Substitutions in a minibinder against a TNase-like domain-containing protein

A tyrosine on a loop marks one end of the binding site on our target, a TNase-like domain-containing protein. From there the site runs across helices bearing both hydrophobic and polar side chains. We compare variants of a helical, 77-residue minibinder that meets this surface mainly through its second helix. Every verdict on binding, like every structure, is computed rather than measured.

Target sequence: MIRTIITALASCAMATQAFAAPAINKDYVKSLAAPGKTALVIEYYDGNGKVVDRKGYATASGFKAVSGTDFKIDDKTTVHLYGLQPCKGDLVNRTEDYAGTCDDYALKQLQVMLQSPKVVFCRAFVSEQGAPMQNATCYGYYNYPGAMDSVDNFEEQLLSLGAVRLAKKPDGSVERPDLQEAENLGKKGDFGMWADPRVKSQ

Starting binder: MVEELARRLERLQARLDGADTLEEFFKVYQNLKIFILKLEKEAETASPEDREKILPLIAAAEAVKKEAKRKIKRAEQ

Structure prediction before any mutation:
């Protein structure tokens, strides 16, 4: 009657679902495109990683960045790109012909990402629903006539461009360890803030 | 692997050739910066044979990035 016991199963799967958005289906994201506008969809997921609700938005003129990490989706709601923190202070990057604030550099990068996608697709944990500022991970679907399309993660791209940093938990670990490689690439490439060796050293 | 990287560069060139607004030029420029980082990472971990094929792709991608930057500068005038 007694046989091998379920001892190996329990520990990691539940915690992982609580911290991470579900993987996206790129073909579904592309299917949300509509003529003459950028569509935005937010899907809300629960602790089991199941999508439990969604909301749609649209703009004919593009969604507006309000910082390097935040953009408005309507008059009442702002998205904060999950697990990022802004860069601060002055930024001079001579290779990129930039001199100004780090925040303005980052704002420009995010605004460029928001201007031309056919779809912006976001996922947020269900507790974000209804808040005026919602933490979400977001993707842009870009379709260019005569060229291959793409679905790009905004946080990954901003980190790779040296426009933002990974936010840290109180214990010093990163909020989004899945994005550490993107930040490391930006550092290696000396993009954005990483052109300053004092910033690279921490 | 190398063939896939070469096709990705061809598509980025095509996006640049088909772009005609400042915002489109800037988006391709962003994508090229990121693509070059990925090429350099691939070259670091590649066999000597694959590295020899990736290095010319890096040079070609840098040239496309410079052209994107020139288009941005002209569009800003």
């Amino acid at each position: 009657m007694i046989r091998t016991i379920i001892t190996a199963l329990a520990s990691c799967a539940m915690a992982t679902q609580a911290f991470a958005a579900p993987a996206i289906n790129k073909d579904y994201v592309k299917s949300l495109a509509a003529p003459g506008k950028t569509a935005l969809v937010i899907e809300y997921y629960d602790g089991n990683g199941k999508v439990v609700d969604r909301k749609g938005y649209a703009t004919a003129s593009g969604f507006k960045a309000v910082s390097g990490t935040d953009f408005k989706i309507d008059d009442k709601t702002t998205v904060h790109l999950y697990g990022l923190q802004p860069c601060k202070g002055d930024l001079v990057n001579r290779t990129e012909d930039y001199a100004g604030t780090c925040d303005d550099y980052a704002l420009k990068q995010l605004q460029v990402m928001l201007q031309s996608p056919k779809v912006v697709f976001c996922r947020a944990f269900v507790s974000e629903q209804g808040a005026p500022m919602q933490n979400a991970t977001c993707y842009g679907y870009y379709n260019y006539p005569g060229a291959m399309d793409s679905v790009d993660n905004f946080e990954e791209q901003l980190l790779s461009l040296g426009a933002v940093r990974l936010a840290k938990k109180p214990d010093g670990s990163v909020e989004r360890p899945d994005l550490q490689e993107a930040e490391n690439l930006g550092k290696k490439g000396d993009f954005g803030m990483w052109a300053d060796p004092r910033v690279k050293s921490q | 692997m190398v063939e896939e990287l070469a096709r990705r560069l061809e598509r980025l060139q095509a996006r640049l050739d088909g772009a005609d607004t400042l915002e489109e030029f800037f988006k391709v420029y962003q994508n090229l910066k990121i693509f070059i980082l990925k090429l350099e990472k691939e070259a670091e971990t590649a066999s000597p044979e694959d590295r020899e094929k990736i290095l010319p792709l890096i040079a070609a991608a840098e040239a496309v990035k410079k052209e994107a930057k020139r288009k941005i500068k002209r569009a800003e005038q």

Each step makes one substitution in the baseline, the best binder so far.

Step 1. Problem: Is K27L, in helix 2, likely to strengthen binding? Solution: No, it probably weakens it greatly. The lysine lies against target V112 and Y142, forms a salt bridge with D152 and hydrogen bonds to Q157. Leucine keeps the packing and adds target Y144, but makes neither polar link, and binder K41 loses touch with target L185. Extra hydrophobic contact seems a poor trade for the charged tip. We keep lysine.

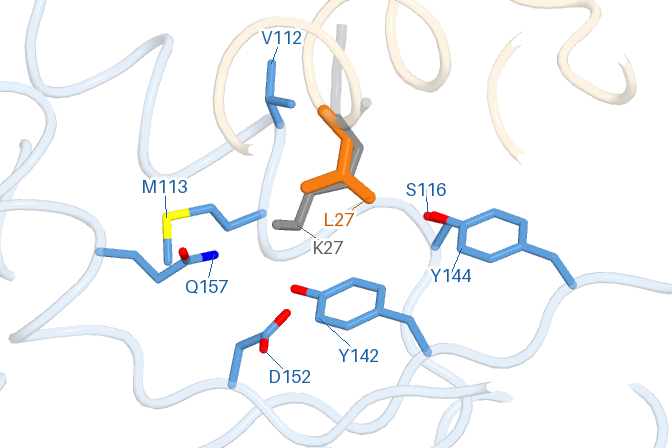
K27L, with the old side chain gray, the new one orange and target residues, including V112, Y142, D152 and Q157, blue. Throughout, dashed lines are the polar contacts of just the one model drawn; the text follows the consensus of the predictions, so the two can differ.

Step 2. Problem: After E44W, in helix 2, should the binder attach better? Solution: No, it is predicted to attach less well. Glutamate forms a salt bridge with target K188, which tryptophan only grazes. Other contacts come and go, but the missing charge pair is the likeliest cost. E44 stays.

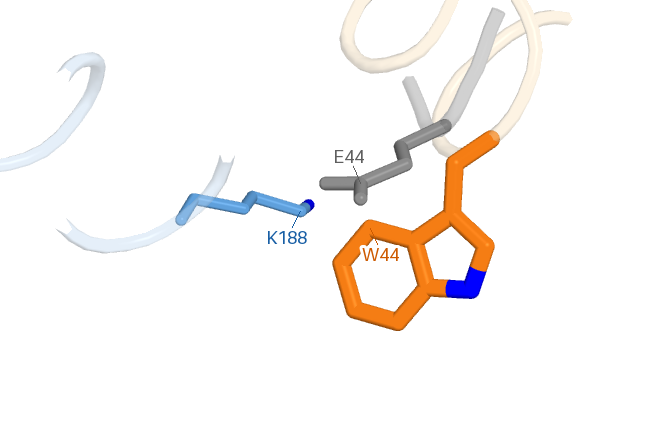
E44W beside target K188.

Step 3. Problem: Does L37P, in helix 2, affect binding? Solution: It seems to: predicted binding weakens. Leucine rests on target L185 and F191, while proline reaches only F191. Proline also lacks the backbone NH that a helix uses for hydrogen bonding, so it may strain this one. A new hydrogen bond from binder K33 to target Y105 apparently cannot compensate, and the baseline stands.

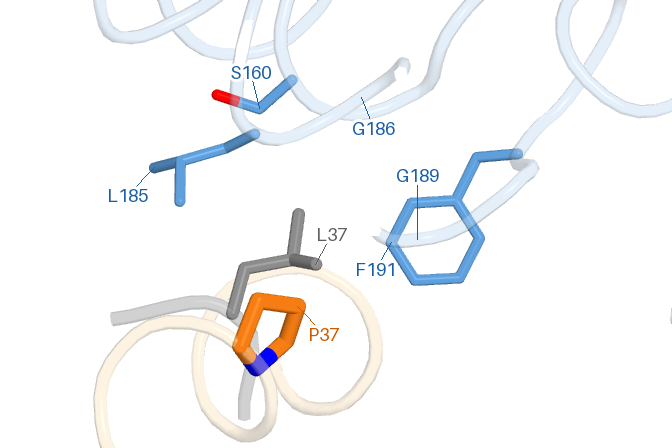
L37P near target S160, L185, G189 and F191.

Step 4. Problem: Weaker or stronger: the binder with L37F? Solution: Weaker, by prediction. The ring keeps leucine's partners and adds target K188 and G189, but binder K33, I34 and K41 lose their respective contacts with target L161, Q157 and L185. Its bulk may keep its neighbours from settling. We leave it out.

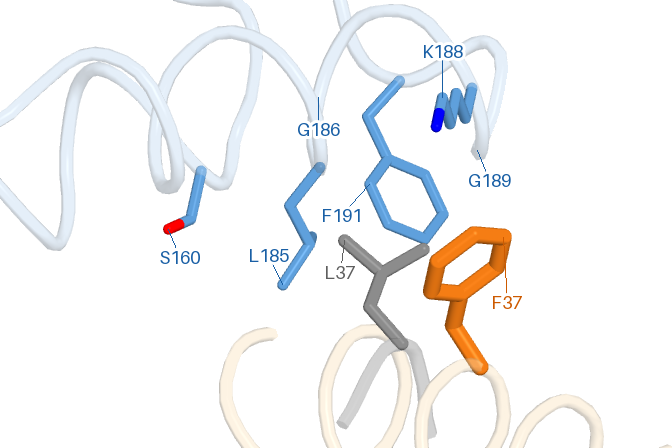
L37F near target L185, K188, G189 and F191.

Step 5. Problem: Is R7K, in helix 1, likely to strengthen binding? Solution: No, it is probably neutral. Neither side chain touches the target consistently, and both are positive, so the interface presumably notices little. The baseline retains arginine.

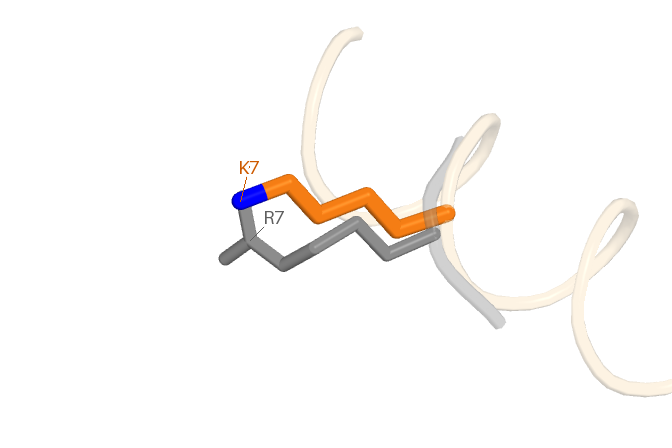
R7K, with no target residue close enough to draw.

Step 6. Problem: With E23R, in helix 2, would you expect better attachment? Solution: No, predicted attachment is far poorer. Glutamate sits against target Q115, whereas the arginine variant cannot be placed reliably, leaving no new contacts to read. Greater length or reversed charge could be responsible. We discard it.

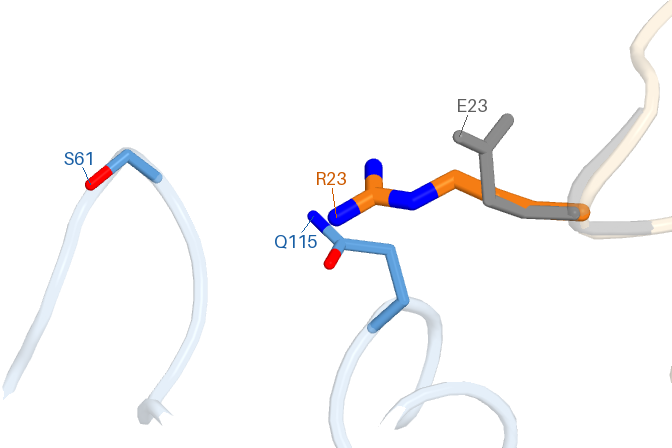
E23R laid onto the earlier design's pose, beside target S61 and Q115.

Step 7. Problem: Does Q30W, in helix 2, change binding? Solution: Apparently so: computed binding weakens sharply. Glutamine hydrogen bonds to both the backbone and side chain of target Q109 while nestling against V112 and L161. With tryptophan, no dependable bound arrangement emerges. Its large ring probably cannot reproduce the amide's bonds, and Q30 stays.

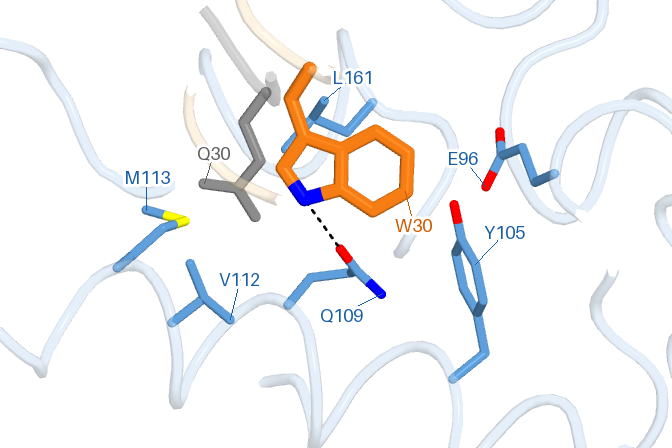
Q30W among target Y105, Q109, V112, M113 and L161.

Step 8. Problem: Weaker or stronger: the binder with R15M, in helix 1? Solution: Stronger, by prediction. Arginine contacts Y144 and A147 on the target's loop, while methionine contacts Y144 and M148. A flexible, uncharged side chain plausibly suits these hydrophobic partners. The gain comes even though binder K27 loses its salt bridge to target D152, and binder N31 its hydrogen bond to target Q157. R15M enters the baseline.

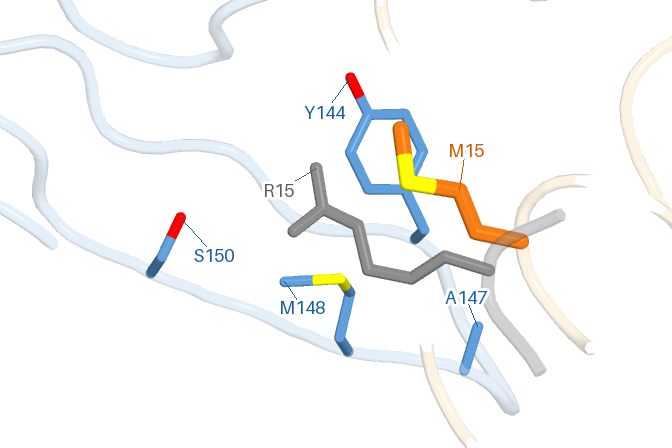
R15M beside target Y144, A147, M148 and S150.

Step 9. Problem: Is K27T likely to strengthen binding? Solution: No, it probably weakens it greatly. In this baseline, lysine simply leans on target V112 and Y142, yet replacing it leaves the binder's placement uncertain. Threonine, like leucine, is shorter and uncharged, suggesting that reach, charge or both matter here. K27 remains.

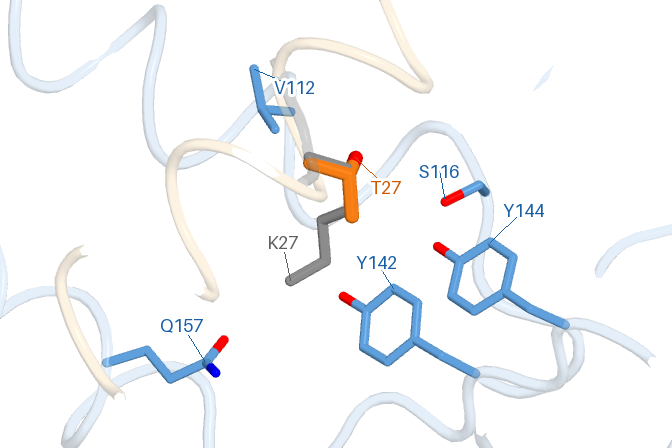
K27T laid onto the earlier design's pose, near target V112, Y142, Y144 and Q157.

Step 10. Problem: After L12F, in helix 1, should the binder attach better? Solution: No, it is expected to attach less well. Leucine touches target M148, while phenylalanine finds no lasting partner on the target. Both are hydrophobic, so shape probably makes the difference. We keep L12.

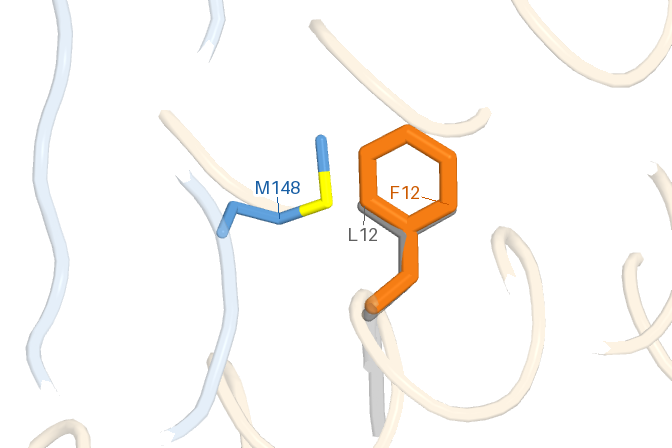
L12F beside target M148.

Step 11. Problem: Does Q30H affect binding? Solution: It seems to: predicted binding falls steeply. Glutamine holds its hydrogen bonds to target Q109 amid V112, M113 and L161, but the histidine variant yields no trustworthy complex. Histidine can also hydrogen bond, so polarity alone appears insufficient without glutamine's geometry. The baseline stands.

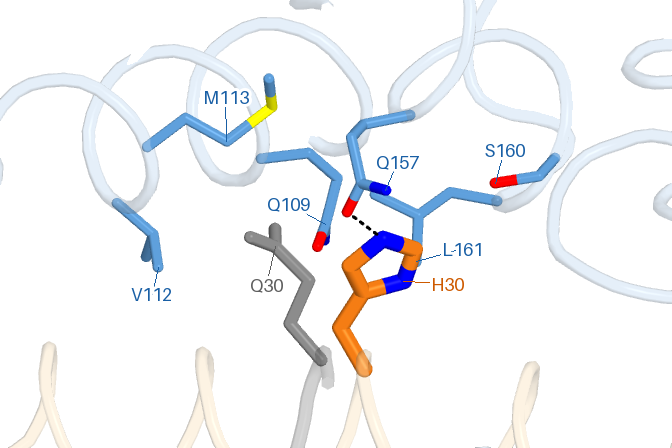
Q30H among target Q109, V112, M113 and L161.

Step 12. Problem: Weaker or stronger: L37F, now alongside binder M15? Solution: Much weaker, by prediction. Relative to leucine, the ring keeps target L185 and F191, gives up S160 and adds K188 and G189. The binder shifts, regaining its salt bridge to target D152, but its R11 and M15 part from target A147 and M148. Bulk here may disturb even the far end of the interface. We reject it again.

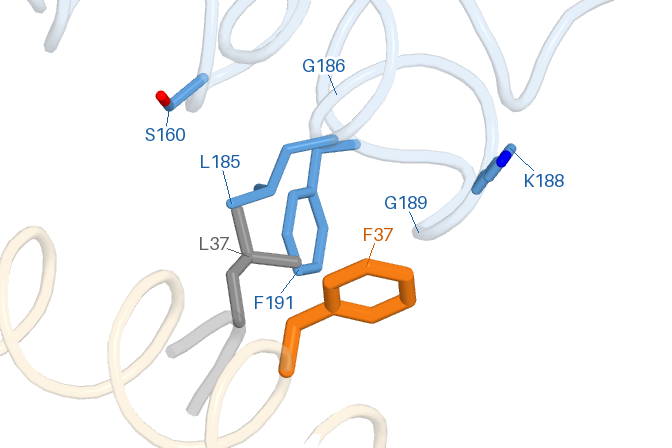
L37F near target S160, L185, K188, G189 and F191.

Step 13. Problem: Is Q30I likely to strengthen binding? Solution: No, it probably weakens it severely. Isoleucine might suit target V112, M113 and L161, but its side chain cannot hydrogen bond to Q109, and the binder's position becomes doubtful. Together with tryptophan and histidine, it points to a need for glutamine's amide, which we keep.

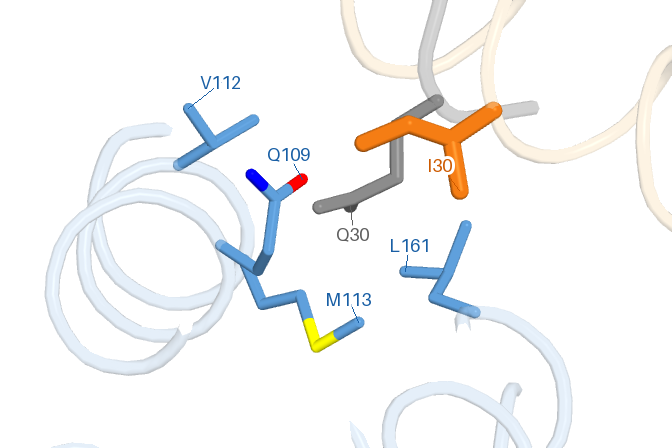
Q30I among target Q109, V112, M113 and L161.

Step 14. Problem: With E23S, would you expect better attachment? Solution: Yes, predicted attachment improves. Serine touches target Q115, as glutamate does. Binder M15, A19 and E24 gain contacts with target Y142, Y144 and S116 respectively, while some with target A147, M148 and K108 lapse. A small, neutral residue may let this end settle closer, which also fits arginine's result. E23S joins the baseline.

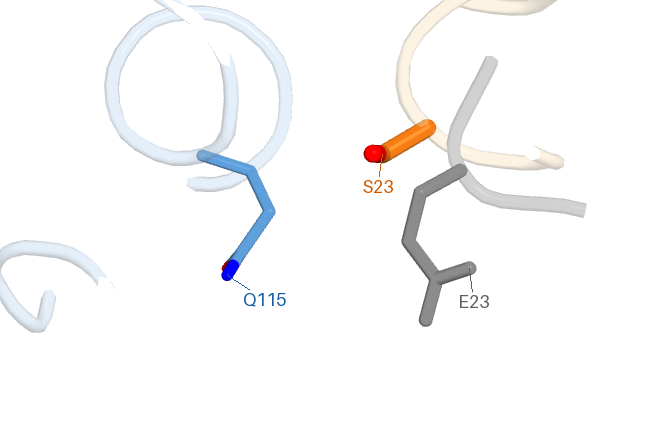
E23S beside target Q115.

Step 15. Problem: Does L37V change binding? Solution: It seems to: modelled binding improves. Valine keeps target L185 and F191 and trades G189 for K188. Binder I34 now reaches target L185, and binder K41 reaches target K188, though some packing elsewhere is lost. Valine may make room for its neighbours, avoiding both phenylalanine's bulk and proline's backbone strain. We carry L37V forward.

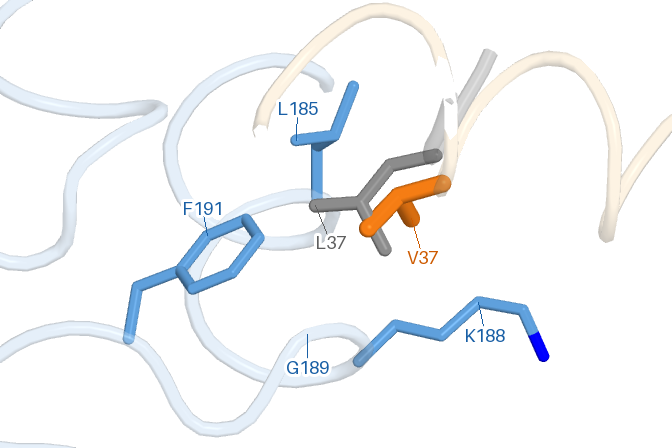
L37V near target L185, K188, G189 and F191.

Step 16. Problem: Weaker or stronger: the binder with N31A, in helix 2? Solution: Weaker, by prediction. In this baseline asparagine hydrogen bonds to target Q157, whereas alanine makes no persistent contact. Binder K27 also loses its bond to Q157, suggesting that asparagine supports a small polar network. N31 stays.

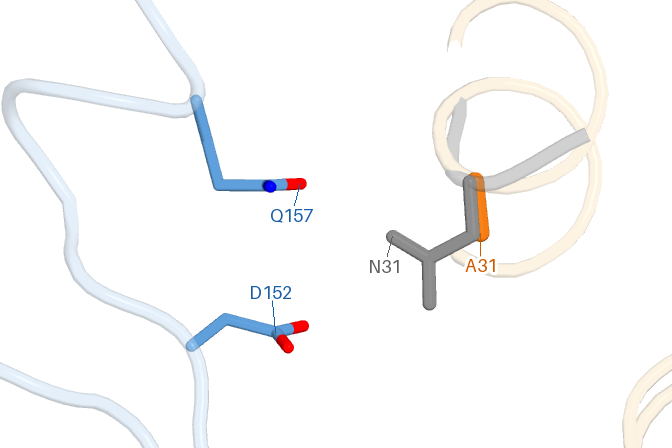
N31A beside target D152 and Q157.

The best design combines R15M, E23S and L37V. Its interface is confidently modelled, and its predicted binding is far better than the starting binder's.

Final binder: MVEELARRLERLQAMLDGADTLSEFFKVYQNLKIFIVKLEKEAETASPEDREKILPLIAAAEAVKKEAKRKIKRAEQ

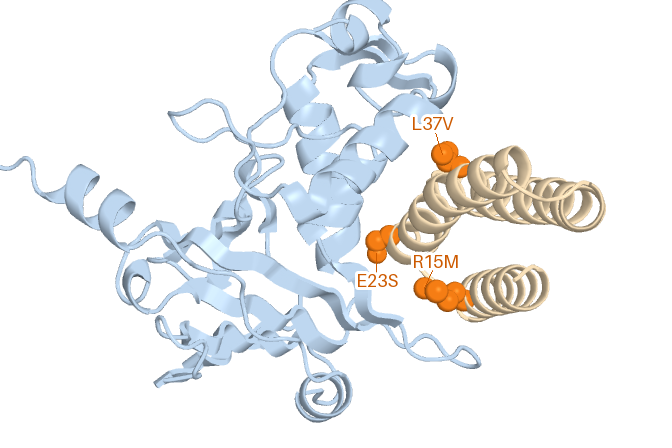
The whole final complex, with the target pale blue, the binder pale orange and the side chains changed by R15M, E23S and L37V as orange spheres.

What, then, does this target want? At the centre, the predictions favor specific polar side chains on helix 2: Q30 for target Q109, N31 for target Q157, and a long, positive K27 for target V112, Y142, D152 and Q157. Farther along, they favor an acidic residue at binder position 44, opposite target K188.

Around these, they favor moderate size: leucine at binder position 12 and methionine at 15, toward the target loop bearing Y144 and M148, a small serine at 23, and a compact valine at 37 against target L185 and F191. They disfavor aromatic rings at 12, 30, 37 and 44, arginine at 23, proline at 37, and giving up the central polar links for hydrophobic surface.